Fitting an antibody to a helical surface of a phage Dps protein

How can a binder hold a helical surface crowded with aspartate and glutamate? Covering these side chains strips away their water, a cost the interface has to repay. This was the problem posed by a Dps DNA-binding ferritin-like protein from an uncultured Caudovirales phage. All structures and binding outcomes here were computed rather than measured.

Target sequence: MVTFTASIEQKADPVMDYVICLLNSVTTAHILHLSSRSYSQHKALEAFYTEIGDHVDDFVEAFQGKYGLLTKYPATADLFAEQDPIAYLEYLKTEVTTLRRADGFPQDSELQNITDEIMQLIDSTLYKLKFLA

Starting antibody Fv: VH: DVQLQESGPSLVKPSQTLSLTCSVTGDSSSIIRLSWIRKFPGNRLEYMGYVKRSGDPYYNPSLKSRISITRDTSKNQYYLDLNSVTTEDTATYYCANYFLDYWGQGTLVTVSA VL: DIVLTQSPATLSVTPGNSVSLSCRASQSVDSRLHWYQQKSHESPRLLIKFASRRLSGIPSRFSGSGSGTDFTLSINSVETEDFGMYFCQQRESKPLTFGGGTKLEIK

Predicted structure:
């Protein structure tokens, strides 16, 4: 039995967690796009993974230009087998919201502006997934 | 925070090249793309393009091959060149960040014989 | 290019009254519509981003609404410092485009 205290002592780097979460979203959204049985969701997910990678690049490059290189990228991607694209995008929304406010996450206006673009893309994609047929 | 300031000539003759400089001070390392915008007489605004930190540009198709936006990282300066100007290029020129929440003060450039 | 049509072109108002400024897009811009104020001899100032998110330091009398193609900037109880030009701007599609502006002036 793993206790709550043991989990807390494994503090994450919120910037690395943010970047990895979003990099993983490119592949995960692509997989959800390929397994979609809804044409409208197929197109919404394609638009998402096509655009999100550019935002991640913008963030990482701006961050590294100010704070130095991010290192220790994982050697493997731990992709979720989530079958519900709405649930996945809601998970992403929660992760981005939480991590952007975490201690150790930069509050520079340009980095927060990039995160606003990412959040808007997530929200726009959720709208398309939920309400367009 | 970042501060932006445009500089360059206020008068350019038709058919010549309009050349402007944007000087960046403050937290210049956080600029991901530096934009140029112009405001014509009559208050119409036009987004001209940007250049990324990498040097890769984007140009508004309306300006096509007439425009060049470049940077010099050692000087924290960005440059706008607009070739073959006409009197219709008379405008106030601004540099701004990509998100358009930081703007320079603007510089009026008049194109006249 | 996405065309943004602002109306009215000029809006005359007595201070203390409320106004609404319209911006209509030629195609959907989702919520990637932003509002700027520009007073005489000043650079544009971002007021509202993503249709409805007021920036820090912007008075609460400013608010934005809309999505898709129809957007509104509302100013509740206009003050004398509010007179000037107002522009909408979209970031959905390149090139980024601005509306033609609404001039807010004293009646």
């Amino acid at each position: 039995m793993v206790t709550f205290t043991a989990s807390i002592e494994q503090k994450a780097d919120p910037v690395m967690d943010y970047v990895i979460c979003l990099l993983n979203s490119v592949t995960t959204a692509h997989i959800l796009h390929l397994s979609s049985r809804s044409y409208s969701q197929h197109k919404a997910l394609e638009a998402f993974y096509t655009e999100i990678g550019d935002h991640v690049d913008d963030f990482v490059e701006a961050f590294q230009g100010k704070y130095g290189l991010l290192t220790k990228y994982p050697a493997t991607a731990d992709l979720f087998a989530e079958q519900d694209p709405i649930a996945y995008l809601e998970y992403l929304k929660t992760e981005v919201t939480t991590l952007r406010r975490a201690d150790g996450f930069p509050q520079d206006s340009e980095l927060q502006n990039i995160t606003d673009e990412i959040m808007q893309l997530i929200d726009s994609t959720l709208y398309k997934l939920k309400f367009l047929a | 925070d970042v501060q932006l300031q445009e500089s360059g000539p206020s008068l350019v003759k038709p058919s010549q090249t309009l050349s402007l400089t944007c000087s960046v001070t403050g937290d210049s390392s956080s600029i991901i793309r530096l934009s140029w915008i112009r405001k014509f007489p009559g208050n119409r605004l036009e987004y001209m393009g940007y250049v990324k930190r990498s040097g890769d540009p984007y140009y508004n198709p309306s300006l096509k091959s007439r425009i060049s936006i470049t940077r010099d990282t050692s000087k924290n300066q960005y440059y706008l060149d607009l070739n073959s100007v006409t009197t219709e290029d008379t405008a106030t020129y601004y540099c701004a960040n990509y998100f358009l929440d930081y703007w320079g003060q603007g510089t009026l450039v008049t194109v006249s014989a | 290019d996405i065309v943004l049509t602002q109306s009215p072109a000029t809006l005359s108002v007595t201070p203390g009254n409320s106004v609404s400024l319209s911006c209509r897009a030629s195609q959907s811009v989702d919520s990637r519509l932003h509002w700027y104020q520009q007073k005489s001899h000043e650079s544009p100032r971002l007021l509202i981003k993503f249709a409805s998110r007021r920036l820090s330091g912007i008075p609460s009398r400013f608010s934005g609404s809309g999505s898709g193609t129809d957007f509104t900037l509302s100013i509740n109880s206009v003050e004398t410092e509010d007179f000037g030009m107002y522009f909408c701007q979209q970031r959905e599609s390149k090139p980024l485009t601005f509306g033609g502006g609404t001039k807010l002036e004293i009646k």

The prefixes H: and L: mark the binder's heavy and light chains, and unprefixed residues belong to the target. Numbering is sequential along each chain and follows no antibody scheme.

The first mutant combined H:S29D and L:S28L. In CDR-H1, H:S29 grazed A62, G65 and K66, while L:S28 in CDR-L1 had no lasting contact. The predicted effect on binding, judged against the starting design, was a large reduction. No reliable bound arrangement emerged, so contacts could not explain the loss, and the starting design stayed.

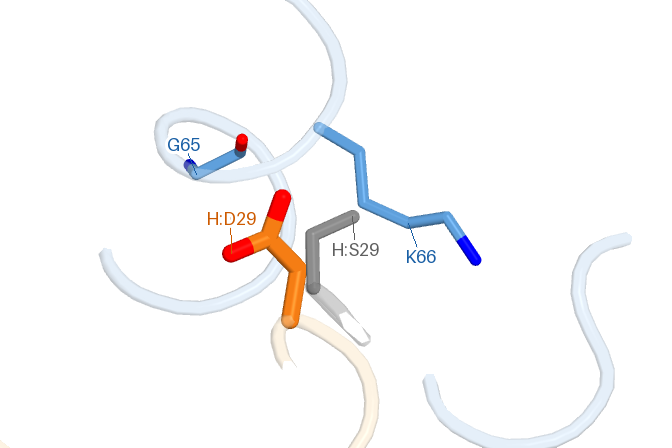
H:S29D near G65 and K66, with the old side chain gray, the new one orange and target residues blue. Here and below, any dashes link polar atoms that lie close in one sampled model; the description keeps to bonds found in a majority of the models.

Next, L:S28L and L:D30V were examined in CDR-L1, where the serine lacked a steady partner and the aspartate hydrogen-bonded to S124. Predicted binding was enhanced by the pair. L:V30 rested against S124 and Y127, and L:L28 brushed L132. Among shifts elsewhere, H:S29 gained a hydrogen bond to K66 and H:K52 a salt bridge to D54, while H:N97 lost its bond to E110. Nonpolar side chains plausibly suited the patch around Y127 and L132. Both changes were carried forward.

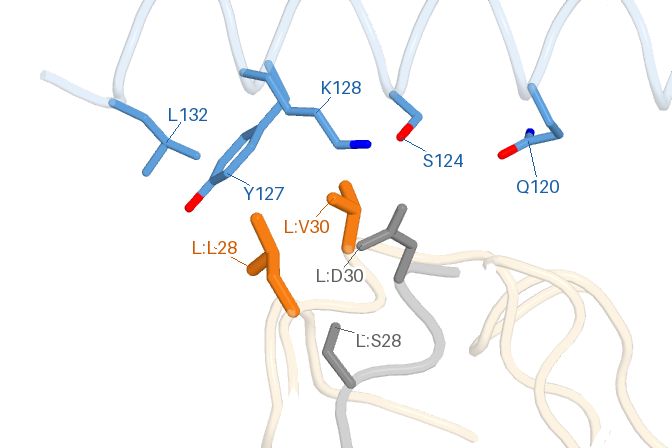
L:D30V and L:S28L with target residues S124, Y127 and L132.

H:S29G and L:E92L replaced the serine bonded to K66 and a CDR-L3 glutamate paired with K128. As a variant of the best design so far, this was predicted to be a far weaker binder. It could not be placed with confidence and was dropped. Removing the polar partners of these lysines, or loosening the loop with glycine, may have been responsible.

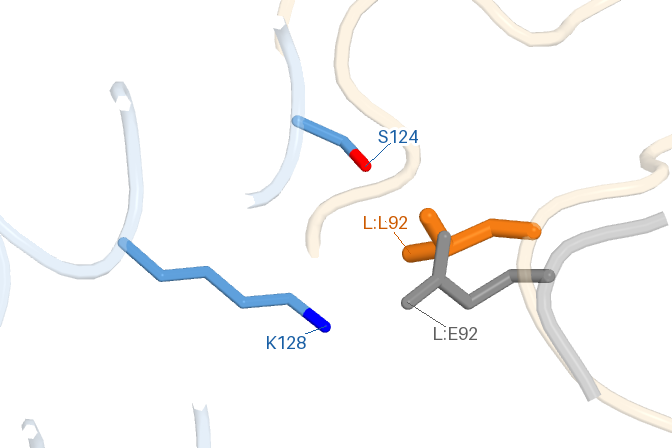
L:E92L beside target residues S124 and K128.

Another mutant joined H:I32V, L:F50A and L:L55V. The CDR-H1 isoleucine lay against D58, E110 and I114. In CDR-L2, the phenylalanine covered D116 and Q120, and the leucine made no steady contact. The modelled interaction gained strength over the best design so far. H:V32 still met D58 and I114, and L:A50 still met Q120. H:D101 gained a hydrogen bond to N113, while L:S31 lost one to Q120. Less nonpolar bulk against E110 and D116 may have helped, though no change was isolated. All three were kept.

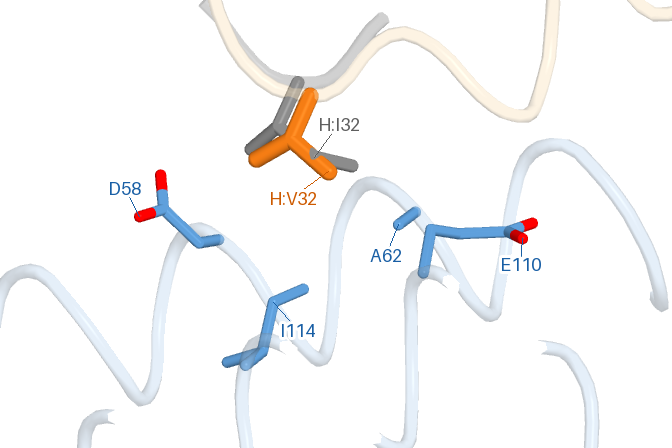
H:I32V among target residues D58, A62, E110 and I114.

H:R33E, H:F99W and L:R32H came together. H:R33 in CDR-H1 formed a salt bridge with D58, and H:F99 in CDR-H3 sat on N113, I114 and E117. L:R32 in CDR-L1 paired with E51 and lay along Q120 and L121. According to the prediction, the mutant bound far worse than the best design so far. It had no dependable pose and was discarded. Losing both arginines and putting an acid near D58 probably hurt, as might the larger ring.

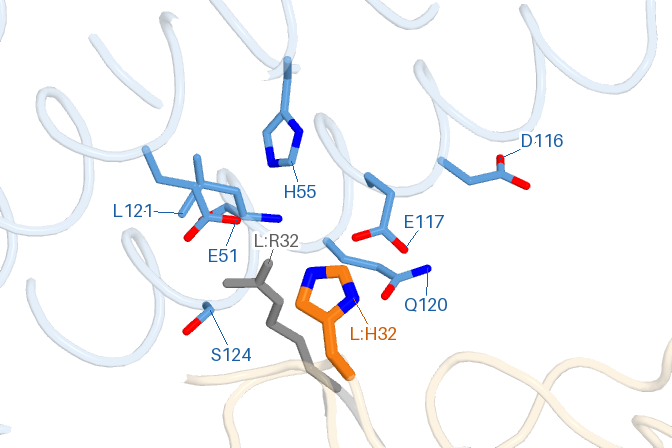
L:R32H laid onto the earlier design's pose, near E51, Q120 and L121.

H:S29D was then made alone, replacing the serine bonded to K66. Its predicted effect, judged against the best design so far, was about neutral. The aspartate leaned on K66 without forming a salt bridge, a reminder that neighboring opposite charges need not bring a gain. Serine stayed. Both changes of the first mutant had now been tolerated in other settings, leaving its result unexplained.

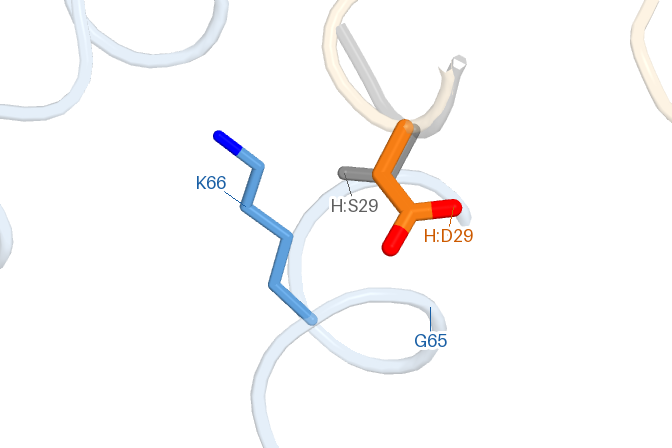
H:S29D beside target residues G65 and K66.

H:V32L and H:F99W were examined next. The valine touched D58 and I114, and the phenylalanine N113, I114 and E117. Computed binding was greatly diminished by the pair. Tryptophan kept the same partners, but leucine traded I114 for A62. H:S29 lost its bond to K66, although L:L28 settled onto L132. The space around I114 may have been too tight for one or both larger residues, and neither was kept.

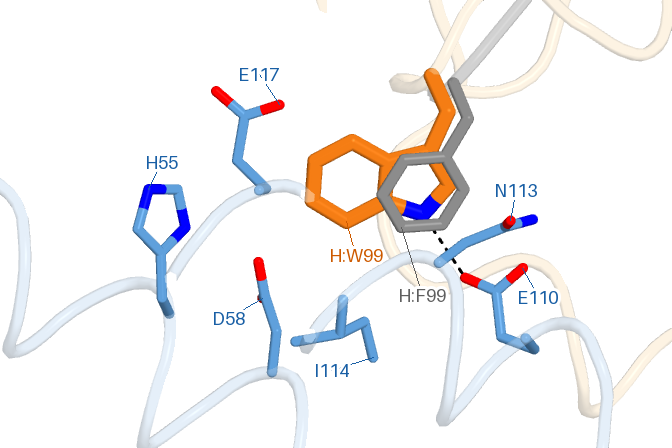
H:F99W with target residues including N113, I114 and E117.

H:V32I and L:R32N altered the valine on D58 and I114 and the arginine that reached E51, Q120 and L121. This variant of the best design so far was a much weaker binder in the prediction. It found no convincing placement and was set aside. Since earlier designs had accommodated the isoleucine, suspicion fell on asparagine, which is short and lacks the charge to pair with E51.

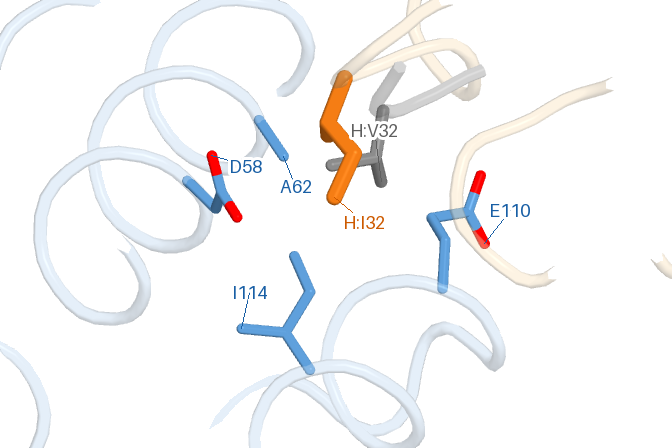
H:V32I among target residues D58, A62, E110 and I114.

L:R53H and L:E92D changed a CDR-L2 arginine paired with D116 and the glutamate that engaged S124 and K128. The modelled interaction lost strength against the best design so far. Aspartate preserved the hydrogen bond and salt bridge, whereas histidine made no lasting contact. Losing the bridge to D116 was thus the likelier cause, despite new contacts from L:R32 to E117 and S124. Neither change was retained.

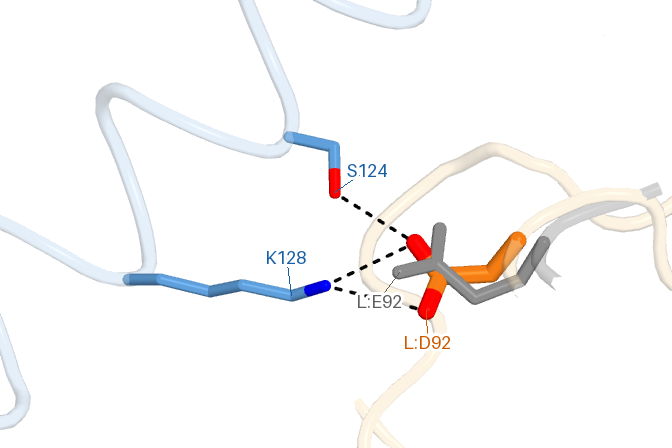
L:E92D beside target residues S124 and K128.

L:R32Y and L:S93K replaced the arginine on E51, Q120 and L121 and a CDR-L3 serine with no steady partner. According to the prediction, this mutant bound far worse than the best design so far. Tyrosine touched Q120 and hydrogen-bonded to the backbone of E117, Q120 and L121, but the E51 bridge was gone, as were the contacts of H:S29 with K66 and L:A50 with Q120. The lysine found no partner, suggesting that charge added elsewhere could not replace a well-placed ion pair. The mutant was dropped.

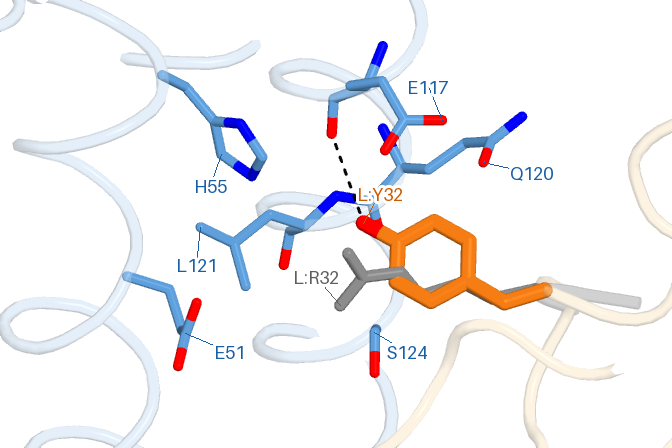
L:R32Y with target residues including E51, E117, Q120 and L121.

L:L96F changed a CDR-L3 leucine that had no persistent contact with the target. The predicted effect on binding, judged against the best design so far, was an improvement. Phenylalanine made no steady contact either, so the interface offered no explanation. This position often lies between the two variable domains, where a ring might steady the loops. The change was carried forward.

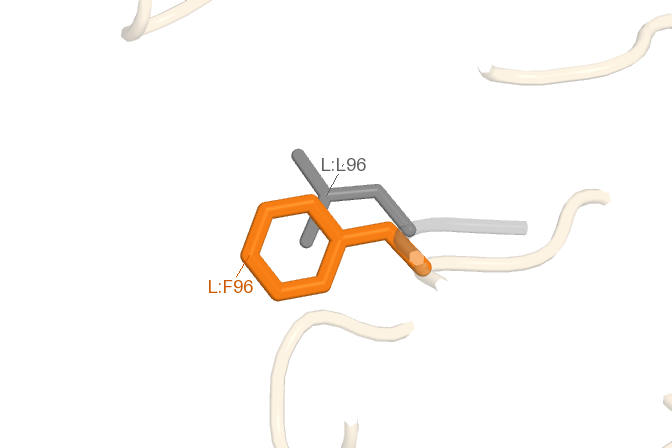
L:L96F, with no target residue close enough to be drawn.

H:S29Q, H:K52A and L:V30F were examined together. The serine bonded to K66, the CDR-H2 lysine paired with D54, and the valine rested on S124 and Y127. Predicted binding was sharply diminished by them. Glutamine only skimmed G65, and alanine had no partner. Phenylalanine extended its packing to K128, while L:E92 lost its bond to S124. The missing polar contacts probably outweighed the added packing, and none of the changes was kept.

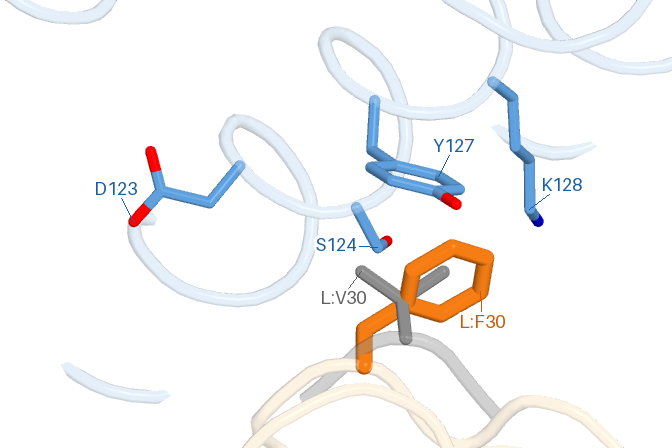
L:V30F beside target residues D123, S124, Y127 and K128.

H:R53L replaced a CDR-H2 arginine that only lightly met E61, A62 and G65. As a variant of the best design so far, it was predicted to be a weaker binder. Leucine packed against E61, putting a nonpolar group by an acid where arginine had presumably supplied attraction from a distance. The arginine stayed.

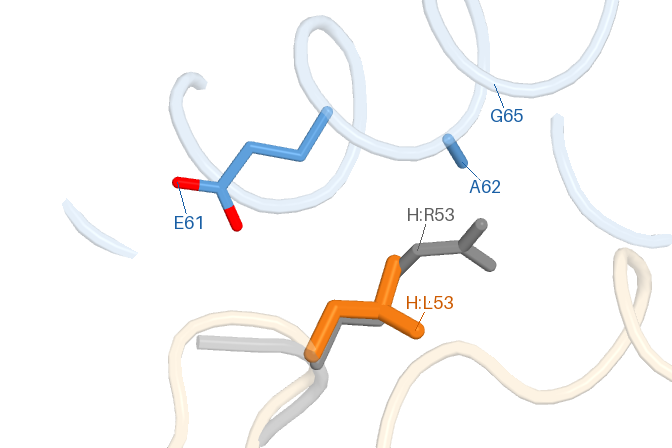
H:R53L near target residues E61, A62 and G65.

H:S30N, L:R53D and L:E92R followed. The CDR-H1 serine grazed E110, the arginine paired with D116, and the glutamate engaged S124 and K128. The computed interaction lost a great deal of strength against the best design so far. No trustworthy pose emerged, and the mutant was discarded. Both charge reversals would be expected to turn salt bridges into repulsions, though their separate costs were unknown.

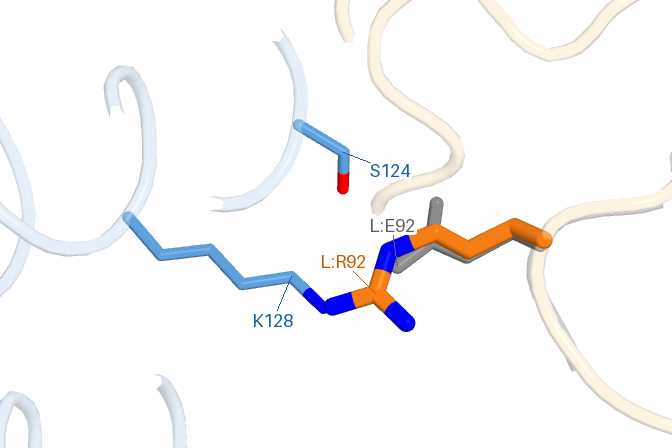
L:E92R laid onto the earlier design's pose, near S124 and K128.

L:L28P replaced the CDR-L1 leucine, which by now lay against Y127 and L132. According to the prediction, the mutant bound worse than the best design so far. Proline made only glancing contact with Y127. It probably lacked the reach to cover this patch and may also have constrained the loop. Leucine was retained.

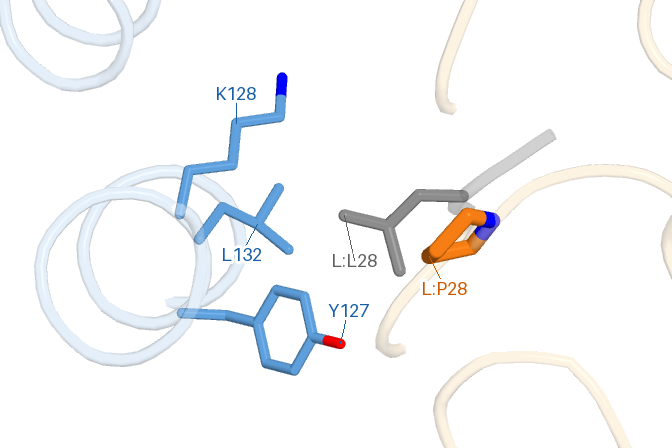
L:L28P beside target residues Y127, K128 and L132.

L:R32S and L:R91H replaced the arginine on E51, Q120 and L121 and a CDR-L3 arginine paired with E117. The predicted effect, judged against the best design so far, was a large reduction in binding. The bound arrangement was uncertain, and the mutant was dropped. Neither serine nor a mostly neutral histidine was likely to sustain those salt bridges.

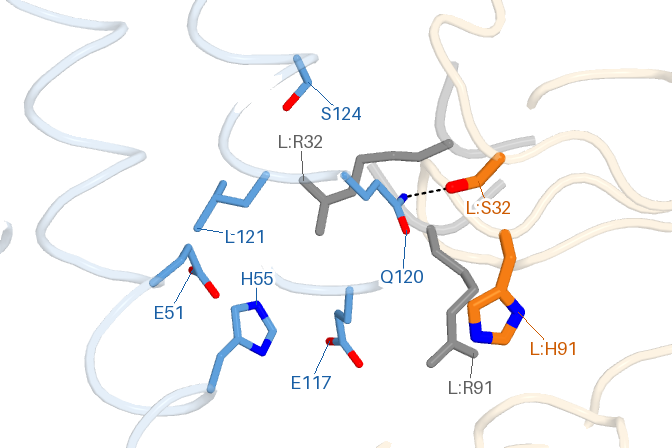
L:R32S and L:R91H with target residues including E51, E117 and Q120.

The best design overall carried H:I32V, L:S28L, L:D30V, L:F50A, L:L55V and L:L96F. It had a confidently modelled interface and was predicted to bind far better than the start.

Final design: VH: DVQLQESGPSLVKPSQTLSLTCSVTGDSSSIVRLSWIRKFPGNRLEYMGYVKRSGDPYYNPSLKSRISITRDTSKNQYYLDLNSVTTEDTATYYCANYFLDYWGQGTLVTVSA VL: DIVLTQSPATLSVTPGNSVSLSCRASQLVVSRLHWYQQKSHESPRLLIKAASRRVSGIPSRFSGSGSGTDFTLSINSVETEDFGMYFCQQRESKPFTFGGGTKLEIK

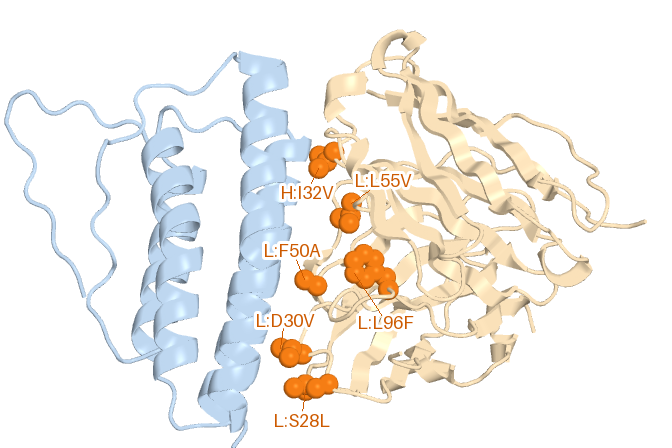
The final complex, with the target pale blue, the binder pale orange and side chains that differ from the start as orange spheres.

The predictions favored meeting this target's acids with long, positive side chains: L:R32 at E51, H:K52 at D54, H:R33 at D58, L:K49 and L:R53 at D116, L:R91 at E117, and H:R53 near E61. The target's lysines took acidic or polar partners, with H:D27 and H:S29 at K66 and L:E92 at K128. Most evidence came from combined changes, and some pairs were never varied, so their individual worth remained uncertain.

Among these charges, the predictions favored moderately sized nonpolar residues: H:V32 and H:F99 around I114, L:L28 and L:V30 at Y127, and a small L:A50 at Q120, with L:F96 away from direct contact. They argued against removing or reversing paired charges, especially L:R32, whose every replacement came in a mutant with far weaker predicted binding. They also disfavored enlarging both residues around I114, setting leucine against E61, and putting proline in place of the leucine over Y127 and L132.